The target is Elongin-A from Bryopsida.

Target sequence: MVVSLLEFCVRSAIDNLQYLSDVGETDIQLLKRILPHCNADQLNHIETSTKGRDLSPITDELWRKCYGRRFGEDAVEMVKERMSSRKCKFKWRQLYQAKVREQDEIQRKGVNRLRELYKEQNSRKFRSIRYSTPKC

Starting minibinder sequence: MSEEELKQVLQFLVLFERISEEMKKGKRPKLDIDELLSNIDEEELDELIEVAKKQKEKFRPKEYKKYLDIIEKRMDEFKKIIRKKKRKRK

Here is the predicted structure of the unmutated complex.
């Protein structure tokens, strides 16, 4: 089937998002068509690589969707409620990255605890797992 | 195609050149420029060339103009390819 030239361009850009870095002065309407297909790592790379241009007006909603996909929509609603009740506003990129760091810390402590339990079973010790208080 | 759609296509071509520069740093691109160009007829290509000329006169950053110059030259080269294919078909 023959597709329009514009649709072909959009598909080609989406197929190569992993190579996209500094988007320069690419028009906002084009970015809106291709950036929604980015995963969080690709989106972060594009924003950090793009010099002299704030992409957050385009990407903030995309980061909210990344947050919902990874941590659940109920987690998104909890964050929205917390921001509303505390009358604070954070960009979803910051919220996403903070949540990732929190989850990685919990996982790292869990893995380290399992390693310590394995070592302690050889020396007959056992310990409970504990977690840090989250940020907001 | 409307003038706005032609501007969007041109913006994608510039973006593809940026992608090509990144790929030279690491890996081969999945972009098949020949496949992209096979979906363009001569009239659409002529319209893209005219839009590219207008955009080059409008934009001041040398870097963006550099990409537009590259794209214009590639479109001119492909226009020659399209003309050769038309003559062979006839």
């Amino acid at each position: 089937m023959v597709v329009s030239l514009l649709e072909f361009c959009v598909r080609s850009a989406i197929d190569n998002l992993q190579y996209l870095s500094d988007v320069g002065e690419t028009d906002i309407q084009l970015l809106k068509r291709i950036l929604p297909h980015c995963n969080a790592d690709q989106l972060n790379h594009i924003e950090t690589s793009t010099k002299g241009r704030d992409l957050s007006p385009i990407t903030d909603e995309l980061w909210r969707k990344c947050y919902g996909r990874r941590f659940g929509e109920d987690a998104v609603e909890m964050v929205k409620e917390r921001m509303s009740s505390r009358k604070c506003k954070f960009k979803w990129r910051q919220l996403y990255q903070a949540k990732v760091r929190e989850q990685d810390e919990i996982q790292r402590k869990g893995v380290n605890r399992l390693r310590e339990l394995y070592k302690e079973q050889n020396s007959r010790k056992f310990r409970s797992i504990r977690y840090s208080t989250p940020k907001c | 195609m409307s003038e706005e759609e032609l501007k969007q296509v041109l913006q994608f071509l510039v973006l593809f050149e940026r992608i090509s520069e990144e790929m030279k740093k690491g890996k081969r691109p999945k972009l098949d420029i020949d496949e992209l160009l096979s979906n363009i007829d001569e009239e659409e290509l002529d319209e893209l060339i005219e839009v590219a000329k207008k955009q080059k006169e409008k934009f001041r950053p040398k870097e963006y103009k550099k990409y537009l110059d590259i794209i214009e030259k590639r479109m001119d080269e492909f226009k020659k390819i399209i003309r050769k294919k038309k003559r062979k078909r006839k």

All structures and binding effects here are model predictions, so experiments might show something different.

Problem: Would the binder swaps V9L/N39V tighten or loosen the starting design's grip on the target?

Solution: Loosen it greatly, the prediction says. Val9, in the binder's first helix, rests against target Leu5 and Leu6, while Asn39 in its second helix has no steady partner. The variant cannot be placed reliably on the target. A longer leucine may crowd the site, but the two swaps are not tested separately. The starting design remains the template, the best design so far on which each variant is built.

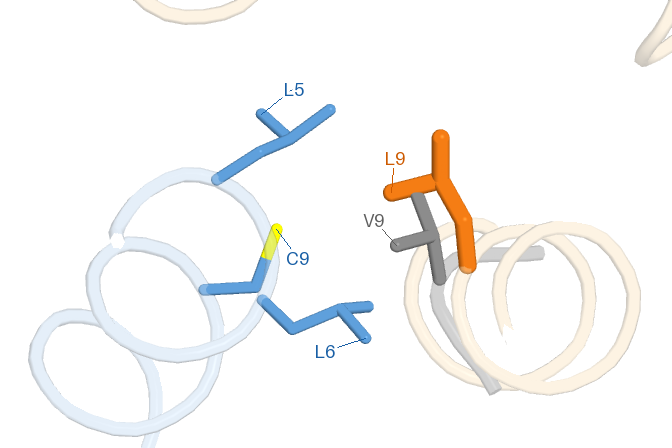
V9L beside target Leu5, Leu6 and Cys9, with the old side chain gray, the new one orange and target residues blue. These views use one predicted model apiece and draw its polar contacts as dashes; only those that persist from model to model count as bonds in the text.

Problem: Would the E22T variant bind better or worse than the template?

Solution: Better, as modelled. Glu22, in a binder loop, hydrogen-bonds to target Ser21, whereas the shorter threonine only grazes target Tyr19 and Ser21. Elsewhere, binder Met1 gains contact with target Leu5. These contacts do not clearly explain the gain. E22T joins the template.

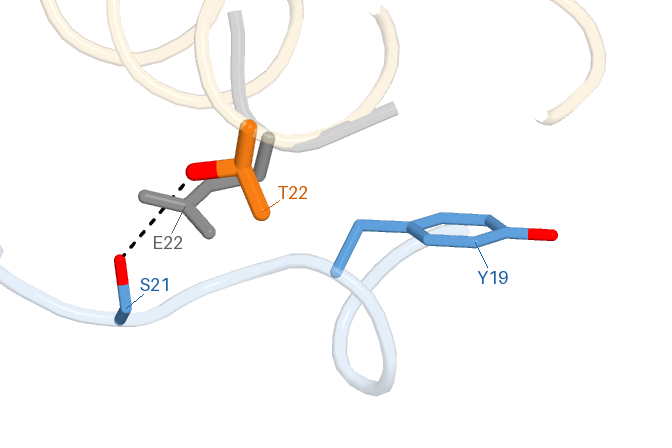
E22T beside target Tyr19 and Ser21.

Problem: Does E44R compromise binding?

Solution: No, predicted binding is about the same. Glu44, in the binder's third helix, has no steady contact. Arginine reaches target Leu5, but binder Leu36 loses touch with target Cys9, so the changes may offset each other. The swap is not kept.

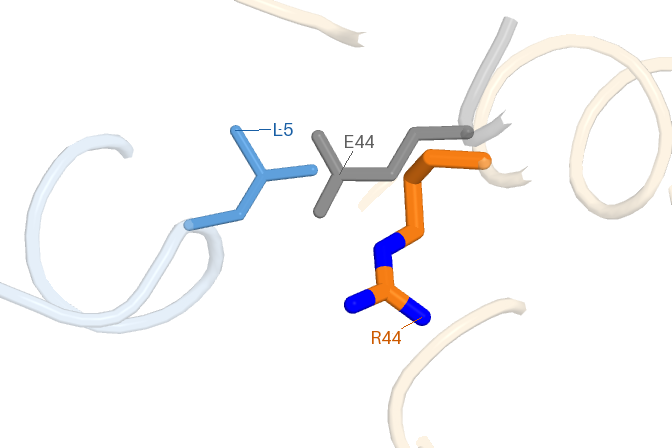
E44R beside target Leu5.

Problem: Would V9A/F12N tighten or loosen the grip?

Solution: The computed grip is far looser. In the binder's first helix, Val9 meets target Leu5 and Leu6, and Phe12 lies against target Cys9, Ala13 and Leu30. With both replaced, no dependable bound arrangement emerges. A small alanine and a polar asparagine probably cover this hydrophobic surface poorly, though neither can be blamed alone. The template stands.

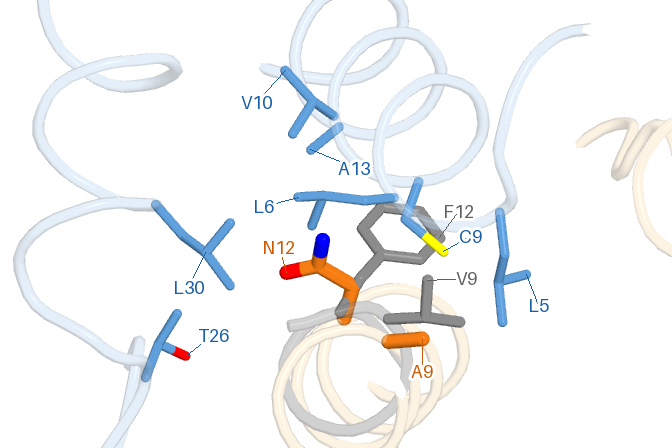
V9A/F12N with target Leu5, Leu6, Cys9, Ala13 and Leu30.

Problem: Would L15A/I40E bind better or worse than the template?

Solution: Much worse, by prediction. Binder Leu15, in the first helix, contacts target Leu20, and binder Ile40, in a loop, contacts target Leu5. The variant's position on the target is uncertain. Shrinking one nonpolar side chain and putting a charge in place of another plausibly weakens both patches. Neither swap is kept.

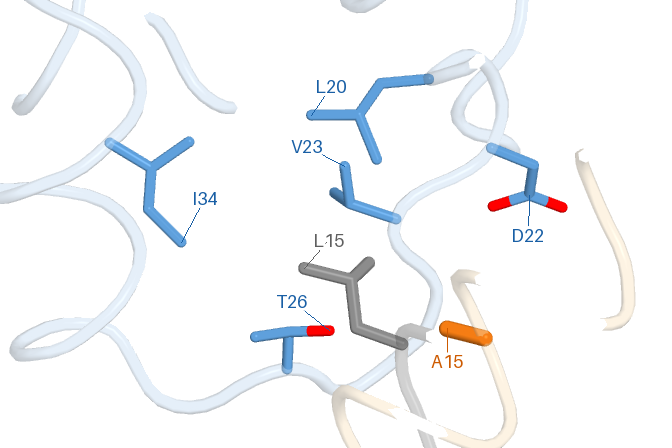
L15A with target Leu20, Val23, Thr26 and Ile34.

Problem: Does R18V compromise binding?

Solution: Yes, predicted binding suffers badly. Arg18, in the binder's first helix, forms a salt bridge with target Asp22, hydrogen-bonds to its backbone and lies against both it and target Val23. Valine only brushes target Ser21, although binder Gln11 gains contact with target Thr26. This template seems to depend on polar links that a short, uncharged side chain cannot make. Arg18 stays.

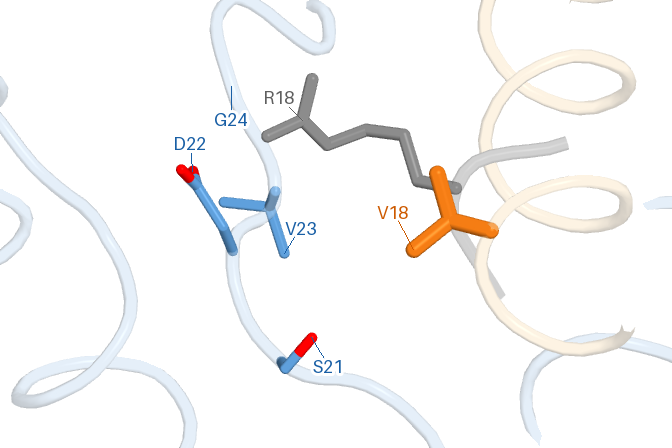
R18V beside target Ser21, Asp22, Val23 and Gly24.

Problem: Would R18V/R28I tighten or loosen the grip?

Solution: Loosen it sharply, in the model. Binder Val18 merely skims target Ser21 and Asp22, and the salt bridge is gone. Binder loop position 28 has no steady contact as either arginine or isoleucine, so it apparently offers no compensation. Binder Leu36 and Pro61 also lose their respective contacts with target Cys9 and Glu25. The template is unchanged.

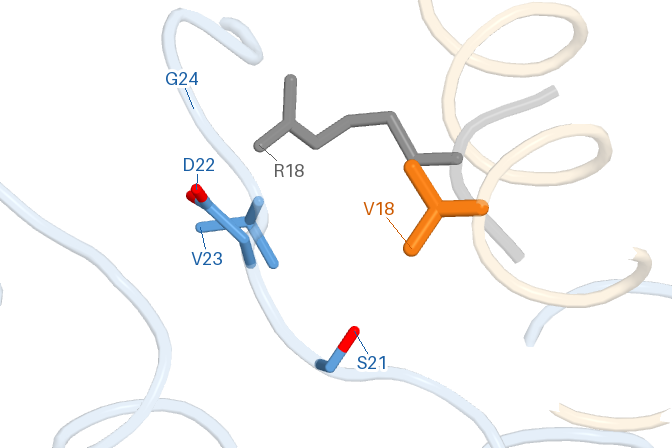
R18V with target Ser21 through Gly24.

Problem: Would F12L/P61K bind better or worse than the template?

Solution: It is predicted to bind better. Binder Leu12 keeps phenylalanine's contacts with target Cys9 and Leu30 and trades target Ala13 for Val10, so the patch retains a hydrophobic partner. In a binder loop, Pro61 simply rests on target Glu25, whereas Lys61 forms a salt bridge with it. That charge pairing may help, but the credit cannot be divided between the swaps. Elsewhere, binder Gln11 meets target Thr26, binder Leu36 leaves target Cys9, and binder Glu4 approaches the like-charged target Asp27. Both swaps join the template.

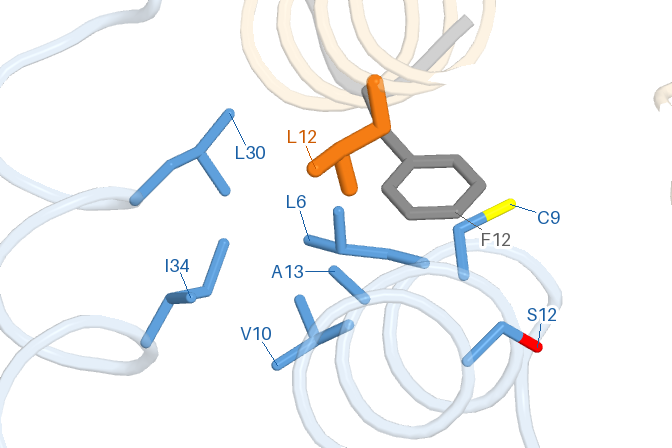
F12L with target Cys9, Val10, Ala13 and Leu30.

Problem: Does L12K/R28H/E44D compromise binding?

Solution: Yes, severely in the prediction, which finds no trustworthy placement for the binder. In the template, Leu12 sits against target Cys9, Val10 and Leu30, while binder Arg28 has no steady contact and binder Glu44 hardly reaches target Leu5. The cost of burying a charged lysine is the likeliest cause, though it is not isolated. All three swaps are dropped.

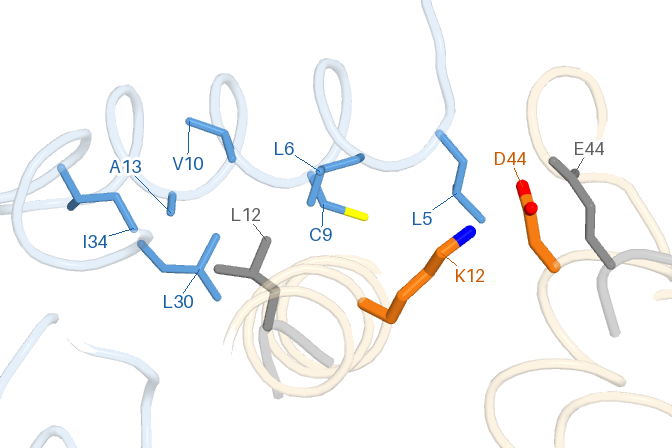
L12K/E44D laid onto the template's pose, with target Leu5, Cys9, Val10 and Leu30.

Problem: Would R18V/E44R tighten or loosen the grip?

Solution: Likely neither, as the computed grip is about the same. Binder Val18 gives up the salt bridge and hydrogen bond to target Asp22 and only grazes target Tyr19 through Asp22. Binder position 44 loses its faint touch on target Leu5. However, binder Leu15 gains target Thr26, binder Ile19 gains target Asn16, and binder Thr22 hydrogen-bonds to the backbone of target Tyr19. These gains may compensate, suggesting that the need for Arg18 depends on the rest of the binder. Neither swap is kept.

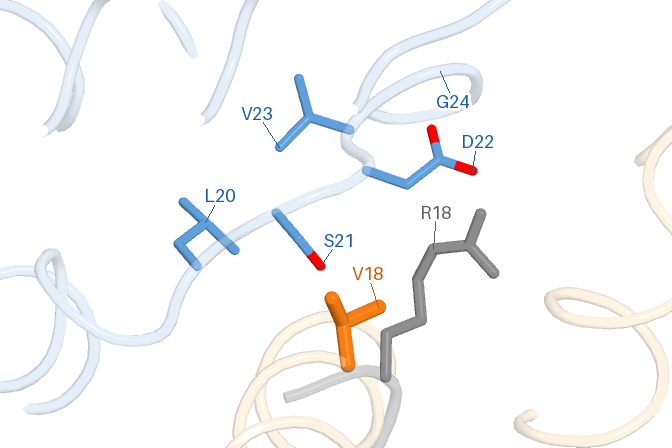
R18V with target Leu20 through Gly24.

Problem: Would M23K/L31I bind better or worse than the template?

Solution: Better, according to the model. Both swaps lie in binder loops. Lys23 gives up methionine's contact with target Tyr19, but binder Lys27 and Pro29 now lie against that tyrosine, and binder Arg28 makes a backbone hydrogen bond to it. Binder Ile31 settles against target Asn16, which leucine scarcely reaches, while binder Arg18 stops leaning on target Asp22. The loop may fit better as a whole, through either swap or both. Both are carried forward.

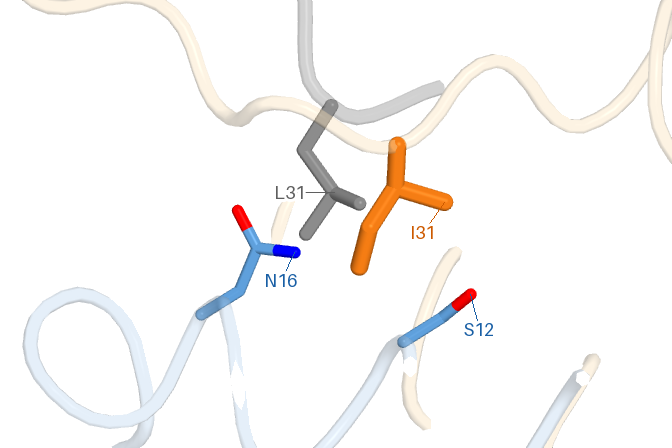
L31I beside target Ser12 and Asn16.

Problem: Does F16L/E63N/Y64W compromise binding?

Solution: No, it strengthens predicted binding. In the binder's first helix, Leu16 retains phenylalanine's contacts with target Cys9, Ser12 and Ala13. In its fourth helix, neutral Asn63 replaces a negative charge close to target Asp22, and Trp64 spreads over target Val23, Gly24 and Glu25, where tyrosine meets only Glu25. Less repulsion and a broader ring could both help, though no swap is tested alone. Binder Leu13, Thr22 and Pro29 gain contacts with target Cys9, Tyr19 and Asn16 respectively, while binder Ile19, Lys27 and Arg28 lose their hold on target Tyr19. All three swaps join the template.

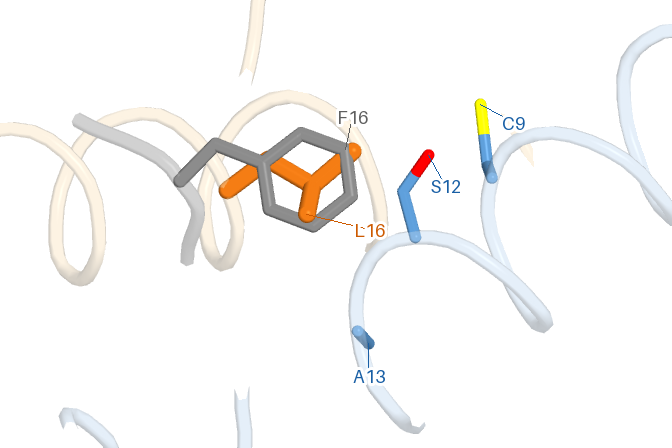
F16L beside target Cys9, Ser12 and Ala13.

Problem: Would K27G tighten or loosen the grip?

Solution: It is expected to loosen it. Binder loop position 27 only brushes target Tyr19 with either residue, so direct contact explains little. Glycine may make the loop too flexible, which would fit binder Pro29 losing target Asn16. Binder Gln11 gains target Leu30 and binder Glu4 moves away from target Asp27, apparently without making up the difference. Lys27 stays.

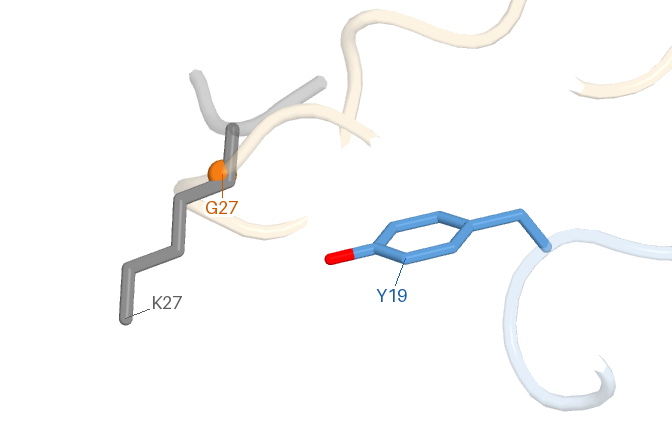
K27G beside target Tyr19.

Problem: Would Q8K/V9I/R60K bind better or worse than the template?

Solution: Neither; predicted binding is about level. Each new binder residue does its predecessor's job. In the first helix, Lys8 contacts target Leu30 and Ile9 contacts target Leu5 and Leu6. In a loop, Lys60 keeps a backbone hydrogen bond to target Glu25, a link that should depend little on the side chain. The template stands.

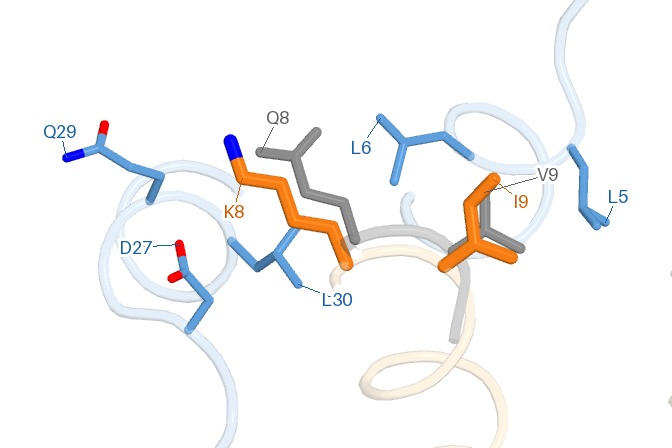
Q8K/V9I with target Leu5, Leu6, Asp27, Gln29 and Leu30.

Problem: Does Q8K alone compromise binding?

Solution: No, modelled binding is essentially unchanged. Glutamine and lysine both rest on target Leu30, probably through their nonpolar stems. Binder Leu15 and Ile19 gain target Val23 and Tyr19 respectively, and binder Glu4 moves away from target Asp27, with no clear net benefit. The swap is not kept.

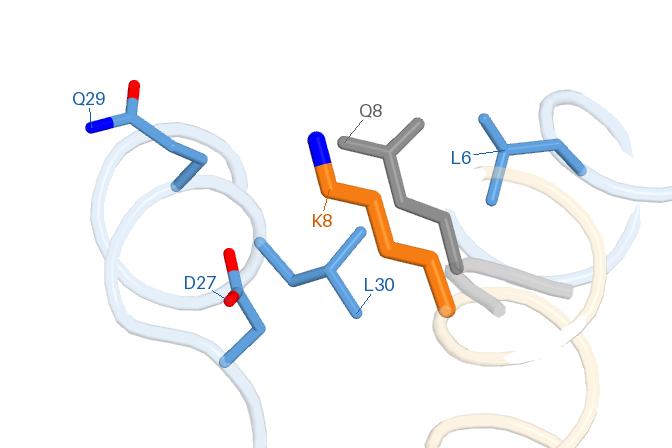
Q8K with target Leu6, Asp27, Gln29 and Leu30.

Problem: Would K61I tighten or loosen the grip?

Solution: The predicted grip is much looser. Binder Lys61 lies against target Glu25, makes a backbone hydrogen bond to it and also hydrogen-bonds to the backbone of target Lys51. Isoleucine holds no steady contact, probably because it lacks lysine's reach and charged tip. Binder Trp64 loses target Val23 and binder Leu13 loses target Cys9. New contacts, such as binder Glu35 with target Phe8, do not appear to compensate. Lys61 stays.

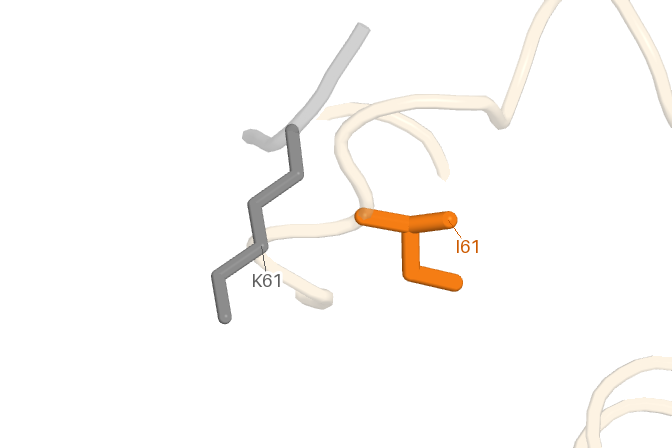
K61I with the old binder laid onto the new pose and no target residue close enough to be drawn.

The best design carries F12L/F16L/E22T/M23K/L31I/P61K/E63N/Y64W. It is predicted to bind far better than the start, and its interface is modelled with confidence.

Final sequence: MSEEELKQVLQLLVLLERISETKKKGKRPKIDIDELLSNIDEEELDELIEVAKKQKEKFRKKNWKKYLDIIEKRMDEFKKIIRKKKRKRK

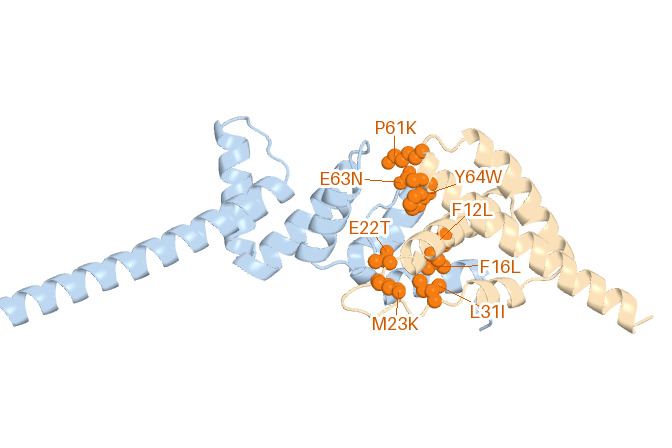
The whole final complex, with the target pale blue, the binder pale orange and side chains that differ from the start as orange spheres.

The predictions favor a hydrophobic face on the binder's first helix: Val9 against target Leu5 and Leu6, Leu12 and Leu16 around target Cys9, and Leu15 and Ile19 against target Leu20. Leucine appears sufficient at binder positions 12 and 16, with no need for aromatic rings. Binder Leu36 and Ile40 extend this nonpolar cover to target Phe8 and Leu5, while the loop from binder Thr22 to Ile31 holds target Asn16 and Tyr19.

Near the target's acidic Asp22 and Glu25, the predictions favor a binder with a long, positive Lys61, a neutral residue at 63 and a broad aromatic at 64, though the last two are only tested within a group. Binder Arg18 matters greatly in an early template but is replaceable in one later variant. The changes to avoid are isoleucine at binder position 61, glycine at 27 and, judging from combined swaps, small, polar or charged residues in place of the hydrophobic ones at 9, 12, 15 and 40.